# Fitting a helical minibinder to an anti-sigma factor antagonist

How can a small protein cover an oily patch while satisfying the charges around it? This site on a bacterial anti-sigma factor antagonist mixes aromatic and aliphatic side chains with serines, acids and bases. Burying the nonpolar groups sheds water favorably, but any polar group buried with them needs a new partner.

Target: MDINRTHYNRCSVVWANGRIDTNTAPDLEKAFKEVINENKANIVFDMDEVNFISSRGIWVILETQKACKREDGDFVIAQANEDIKKSLDLAGVQHFVHMYDDLIEAVGSF

Starting binder, with three helices: HMTRVEEAKAFIREFDKKLEEALRPLIESGDDEAISEARLEFLLENPEDLEKLRRYIAEFMLEQ

The predicted pose of the binder on its target:
């Protein structure tokens, strides 16, 4: 799994690829925590190349969104494929985290 | 004694372990789309576990 960060004036885009599972979710968690620790609590998670997410990965998303809110920011998802969106919806993530089909729309929400 | 968050994480570890064991041959194939579809099916075939996951998530997110 590769993880990249791009910082803009209003938000940071964190991009990851492949499977978010028990082995890779800790790396993603660390990346989000580093962004928040840099006082950049407006995060777009770009899931365009993510093909699988475990329940551990879902928990990382939720922890990160809650942490962003505590810093008066927000955490949104961009470009999750249909199967990823269905998995997130079944777990109830849509009640807490906004999801956008378009990366530009997600960035623009800040 | 375990906190509610620690209970949730323990449940998630066991749930992910069960899913990985059930899907191991498919995971080894490397077909990520098929793996993702199979995870959805596993969730729907295990409604009691899915409901526990949803409950832990809601409790965590609604707690300050």
């Amino acid at each position: 799994m590769d993880i990249n960060r791009t910082h803009y004036n209003r938000c940071s885009v964190v991009w990851a690829n492949g499977r978010i599972d028990t082995n890779t979710a800790p790396d993603l968690e660390k990346a989000f925590k580093e962004v928040i620790n840099e006082n950049k609590a407006n995060i777009v998670f770009d899931m365009d190349e993510v093909n699988f997410i475990s329940s551990r990965g879902i928990w990382v998303i939720l922890e990160t969104q809650k942490a962003c809110k505590r810093e008066d920011g927000d955490f949104v998802i961009a470009q999750a494929n249909e199967d990823i969106k269905k998995s997130l919806d079944l777990a109830g993530v849509q009640h807490f985290v906004h999801m956008y089909d378009d990366l530009i729309e997600a960035v623009g929400s800040f | 004694h375990m906190t509610r968050v620690e209970e949730a994480k323990a449940f998630i570890r066991e749930f992910d372990k069960k899913l990985e064991e059930a899907l191991r041959p498919l995971i080894e194939s490397g077909d990520d789309e098929a793996i993702s579809e199979a995870r959805l099916e596993f969730l729907l075939e295990n409604p009691e576990d899915l409901e526990k996951l949803r409950r832990y998530i809601a409790e965590f997110m609604l707690e300050q």

All structures and binding outcomes here are computational estimates, and none has been measured. Each trial makes substitutions in the template, the best binder so far. Residues belong to the binder unless marked as the target's.

## Trial 1: F60D and L62E

In helix 3, F60 rests against target W59, L62, E63 and K66, while binder L62 touches target F96. Are F60D and L62E good or bad news for binding?

Prediction: Very bad news, and the template stays.

D60 forms a salt bridge with target K66 but sits near the like charge of target E63, and E62 finds no steady partner. Trading nonpolar cover for acids probably costs more than the bridge repays.

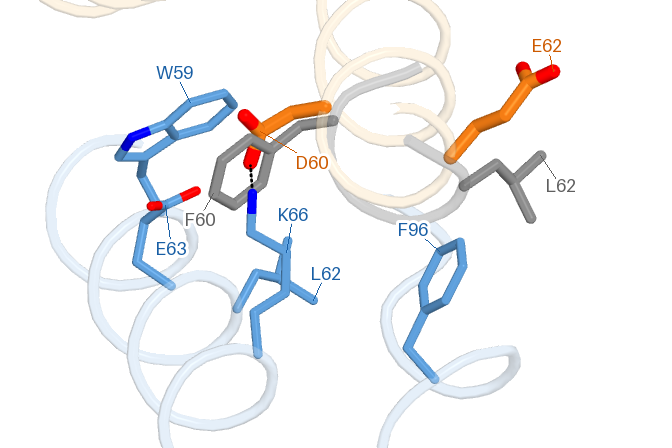
F60D and L62E near target W59, L62, E63, K66 and F96, with old side chains gray, new ones orange and target residues blue. Dashes in these pictures mark polar contacts in a single prediction; the text goes by what most predictions agree on, which may be fewer bonds.

## Trial 2: D32E and M61V

D32, in helix 2, bridges to target R19 and touches target N51. M61, in helix 3, meets target L62 and F96. Would the binder bind better or worse after D32E and M61V?

Prediction: Worse, so both are dropped.

V61 keeps methionine's partners, but E32 loses the salt bridge. The longer acid may place its charge poorly.

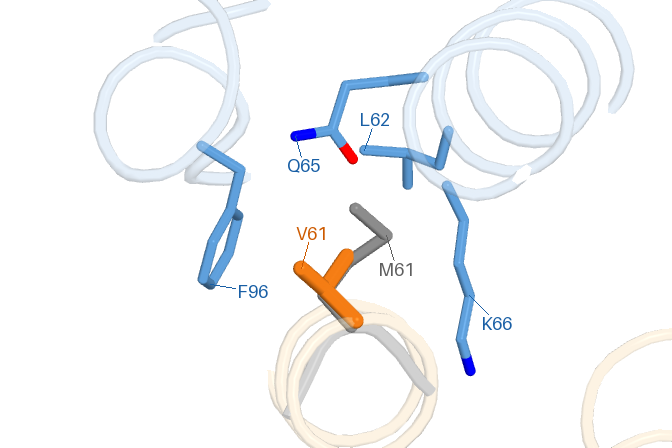
M61V beside target L62, Q65, K66 and F96.

## Trial 3: A8S, R39Y, L50R and I57V

A8 touches target W59, L50 touches target L90, and I57 nestles among target W59, L62, A91 and F96. R39 hydrogen-bonds to target S55, S87 and the I53 backbone. Does the variant with A8S, R39Y, L50R and I57V outperform the template?

Prediction: No, it falls far short and is discarded.

Y39 loses arginine's hydrogen bonds, the smaller V57 withdraws from target W59 and A91, and R50 puts charge against a leucine. Any of these could contribute.

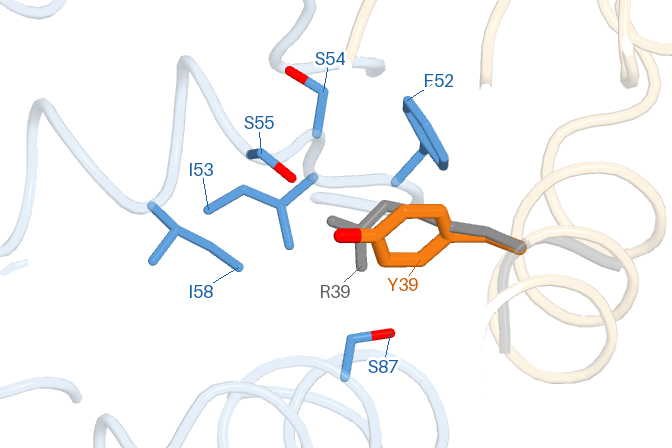
R39Y with target F52, I53, S54, S55 and S87.

## Trial 4: V5E and S36R

V5, in helix 1, grazes target W59. S36, in helix 2, lightly contacts target N51, F52, D83 and I84. Are V5E and S36R good or bad news for binding?

Prediction: Bad news, and neither is kept.

R36 pairs with target D83, but E5 approaches target E63, and the bridge from D32 to target R19 disappears. Repulsion and the lost bridge may outweigh the new pairing.

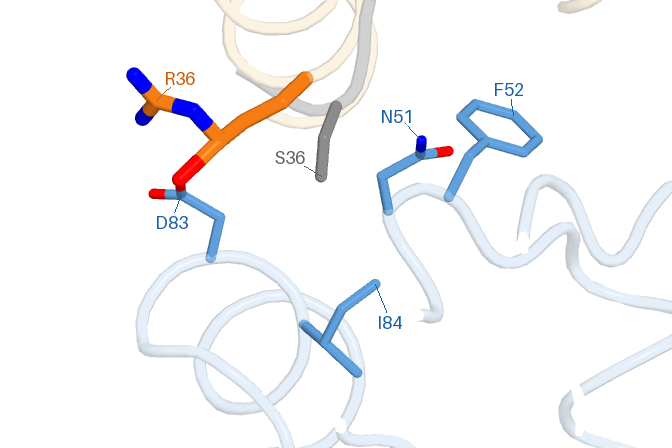
S36R near target N51, F52, D83 and I84.

## Trial 5: I12W, D32H, I57M and M61L

I12, in helix 1, lies against target S55, R56 and W59. D32 pairs with target R19, while I57 and M61 share target L62 and F96. Is binding better or worse after I12W, D32H, I57M and M61L?

Prediction: Far worse, leaving the template unchanged.

No reliable bound arrangement emerges. Tryptophan may crowd position 12, and histidine removes an acid, but the cause cannot be singled out.

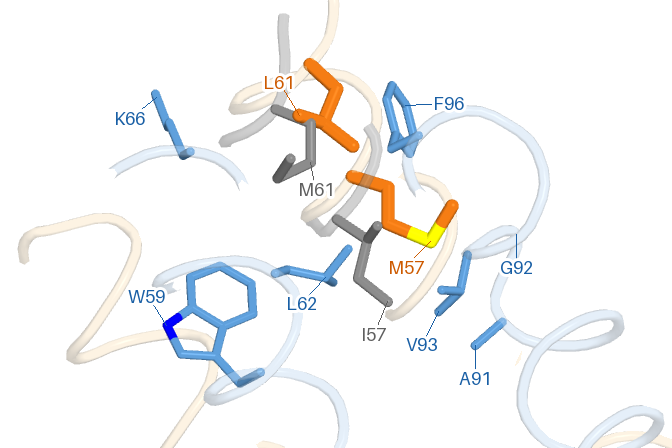
I57M and M61L, overlaid on the template's pose, near target W59, L62, A91 and F96.

## Trial 6: L40I

L40, in helix 2, leans on target D83, K86 and S87. Does the L40I variant outperform the template?

Prediction: Yes, and it becomes the new template.

I40 keeps target D83 and K86 but releases S87, and D16 loses a hydrogen bond to target S55. These contacts do not explain the gain, though the branched shape may fit better.

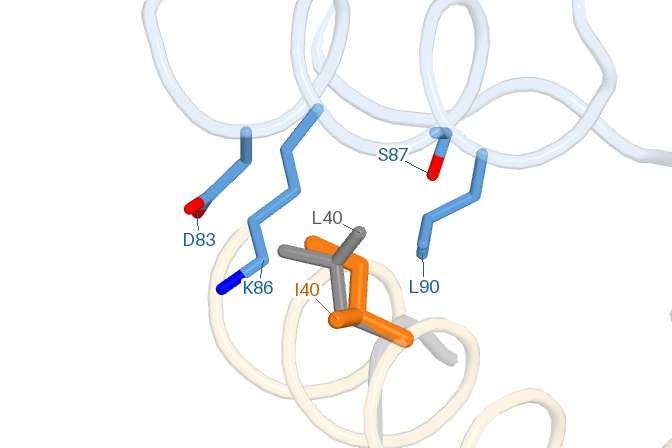
L40I against target D83, K86, S87 and L90.

## Trial 7: I27L and Y56F

I27, in helix 1, only brushes target R19, as Y56 in helix 3 does target W59. Are I27L and Y56F good or bad news for binding?

Prediction: Neither, so the template stands.

L27 makes a backbone hydrogen bond to target R19, and F56 remains peripheral. The tyrosine hydroxyl seems dispensable.

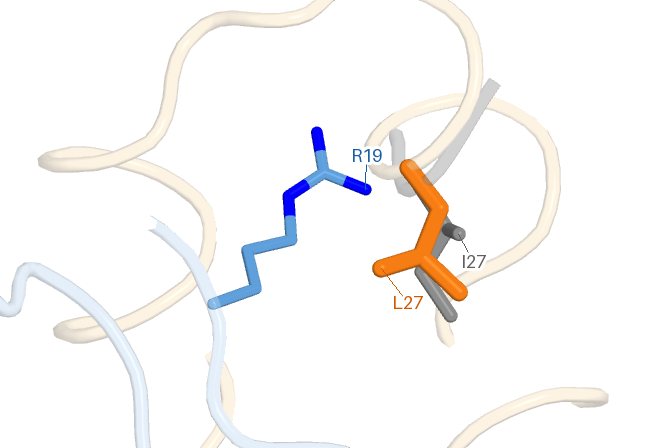
I27L beside target R19.

## Trial 8: F15Y and F60L

F15, in helix 1, skims target S55, and F60 spans target W59, L62, E63 and K66. Would binding be better or worse after F15Y and F60L?

Prediction: Much worse, and both are set aside.

Y15 settles against target S55, but L60 no longer packs against target E63 or K66. Leucine may be too small to replace the flat ring.

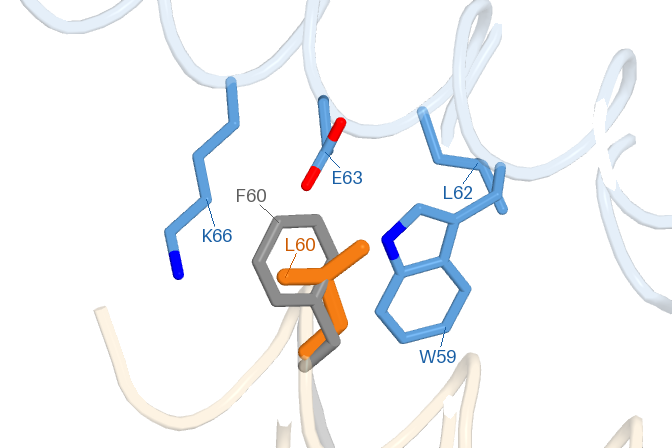
F60L with target W59, L62, E63 and K66.

## Trial 9: D16Y and E63D

D16, in helix 1, hydrogen-bonds to the backbone of target S55 and R56. Binder E63, in the tail, bonds through its backbone to target K66. Does the variant with D16Y and E63D outperform the template?

Prediction: No, it trails by a wide margin and is dropped.

The model finds no dependable placement. D16Y is the likelier cause, since a small carboxylate suits backbone amides in a way bulky tyrosine cannot.

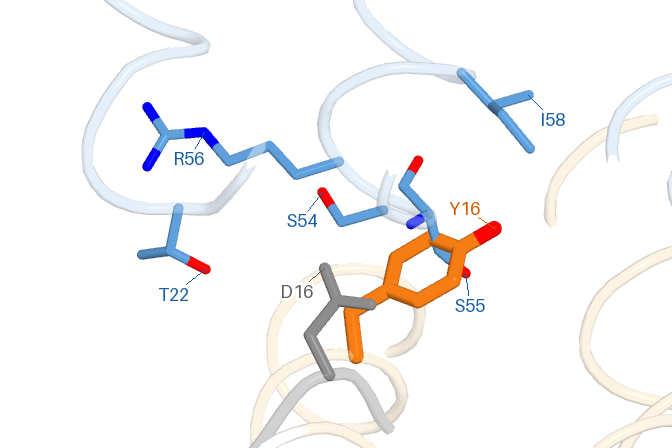
D16Y, overlaid on the template's pose, near target T22, S54, S55 and R56.

## Trial 10: I27L

I27 sits at the fringe, just reaching target R19. Is I27L alone good or bad news for binding?

Prediction: Neither, and isoleucine stays.

The backbone hydrogen bond to target R19 reappears without evident benefit, suggesting that either isomer serves.

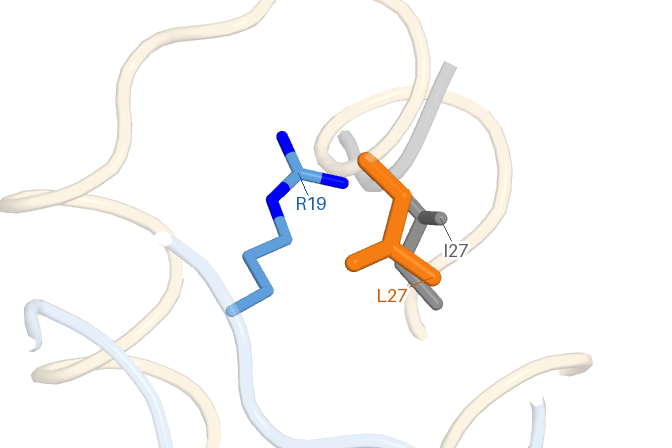
I27L next to target R19.

## Trial 11: S36R, R39H, R54Q and A58I

In helix 2, S36 and R39 touch target F52, and R39 hydrogen-bonds to target I53, S55 and S87. In helix 3, R54 meets target L90 and A91, and A58 grazes target F96. Is binding better or worse after S36R, R39H, R54Q and A58I?

Prediction: Better, and all four enter the template.

R36 bridges to target D83, bonds to the target N51 backbone and reaches target N81 and I84. H39 retains only target F52, Q54 bonds to the target L90 backbone, and I58 contacts target F96. Arginine at 36 also features in trial 4, so any benefit may depend on its companions, perhaps a smaller neighbor at 39.

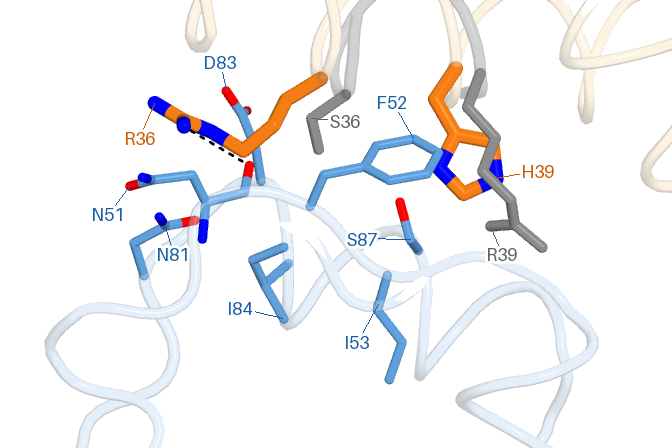
S36R and R39H among target N51, F52, N81, D83 and I84.

## Trial 12: I12T and F60L

I12 contacts target S55, R56 and W59, and F60 covers target W59, E63 and K66. Does the variant with I12T and F60L outperform the template?

Prediction: No, it does far worse and is not kept.

T12 adds a hydrogen bond to target W59, but L60 again gives up side-chain reach, and K9 loses its bridge to target E63. The echo of trial 8 casts suspicion on F60L, though threonine's polarity may also cost.

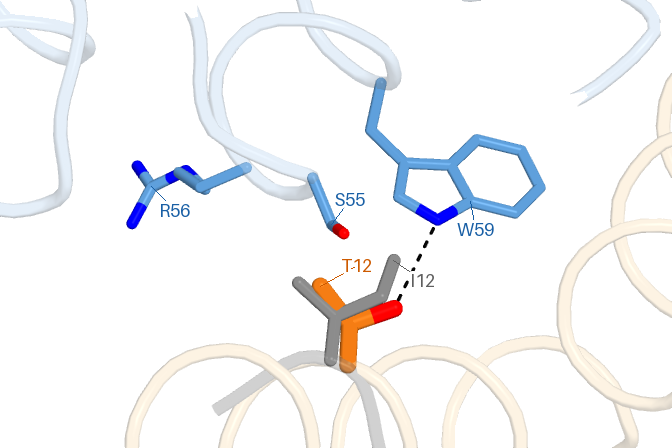
I12T against target S55, R56 and W59.

## Trial 13: K9R and L23M

In helix 1, K9 pairs with target E63 and L23 touches target F52. Are K9R and L23M good or bad news for binding?

Prediction: Neither, so the template holds.

Both contacts survive, probably because charge and nonpolar character are preserved.

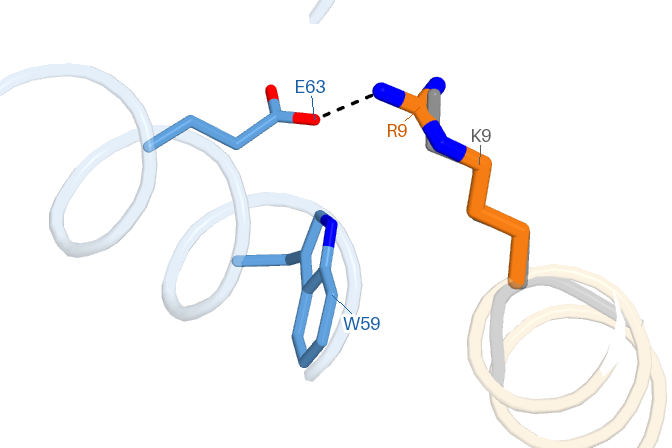
K9R near target W59 and E63.

## Trial 14: F15L and I35L

F15 rests on target S55, and I35, in helix 2, on target F52. Would binding be better or worse after F15L and I35L?

Prediction: Better, and the template takes both.

L15 retreats from target S55, while L35 reaches target R19 as well as F52. R36 also gains target F52. Closer packing around that ring may help, though the two substitutions are not separated.

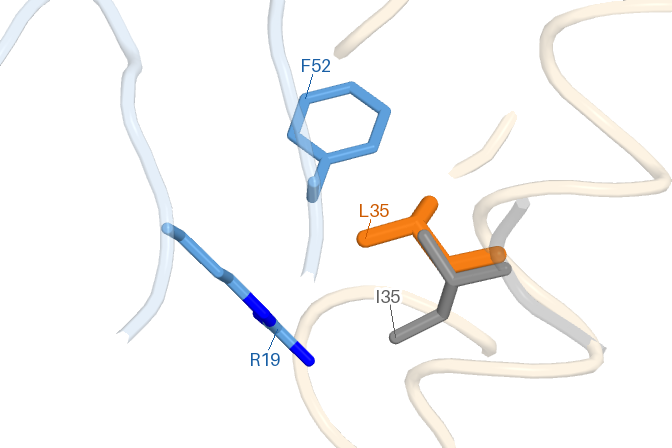
I35L beside target R19 and F52.

## Trial 15: L26I

L26, in helix 1, has only a glancing contact with target R19. Does the L26I variant outperform the template?

Prediction: No, they perform alike, and leucine stays.

I26 is equally peripheral, so its shape probably matters little.

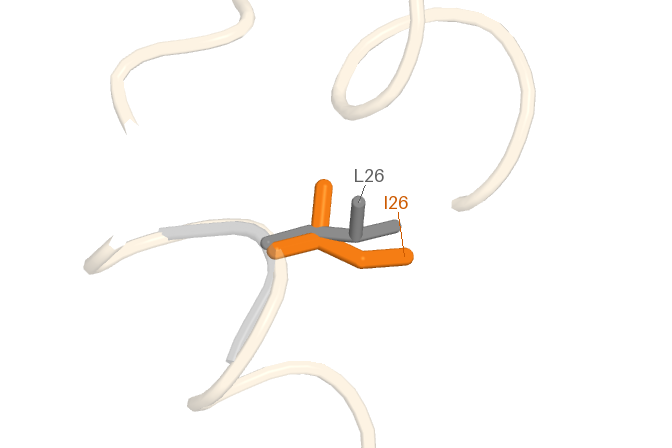
L26I, with no target residue close enough to draw.

## Trial 16: E63S

Binder E63 uses its backbone to hydrogen-bond to target K66. Is E63S good or bad news for binding?

Prediction: Neither, and the template is retained.

S63 keeps that bond and adds one from its side chain, which may be too exposed to water to matter.

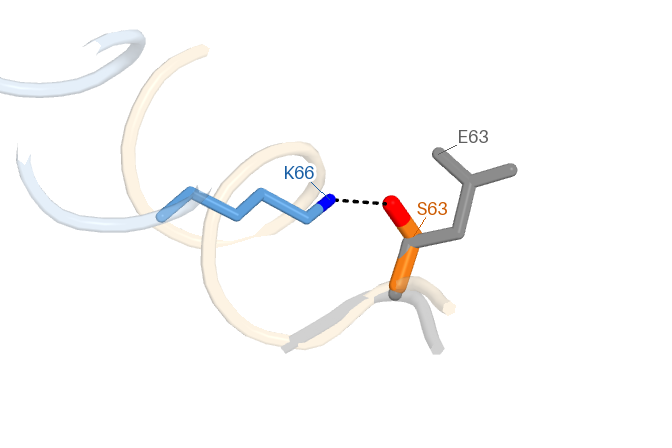
E63S beside target K66.

## What this target wants

The best design comes from trial 14 and carries F15L, I35L, S36R, R39H, L40I, R54Q and A58I. It is predicted to bind far better than the start, with a confidently modelled interface.

Final binder: HMTRVEEAKAFIRELDKKLEEALRPLIESGDDEALREAHIEFLLENPEDLEKLQRYIIEFMLEQ

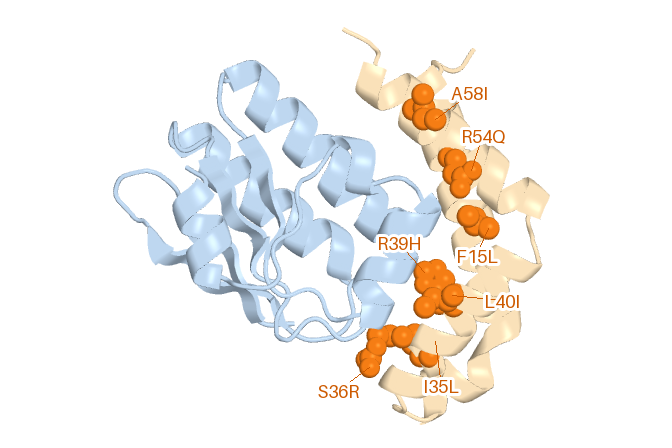
The final complex, with the target pale blue, the binder pale orange and substituted side chains as orange spheres.

The predictions favor nonpolar cover for target W59, L62 and F96, supplied by I12, I57, M61 and an aromatic F60. Leucines at 43, 44 and 50 cover target L90, and L35 meets target F52. Isoleucine at 40 is the only improvement isolated to one substitution.

Around this packing, the favored design places aspartate at 16 against the target S55 and R56 backbone, aspartate at 32 opposite target R19, and a base at 9 opposite target E63. R36 faces target D83, accompanied by H39. Positions 26, 27, 56 and 63 tolerate certain swaps without predicted gain.

The predictions argue against acids near target E63, shrinking F60 or I57, bulky rings at 12 or 16, and replacing D32, although each warning comes from combined substitutions. They give little reason to trade established nonpolar packing for an extra polar bond.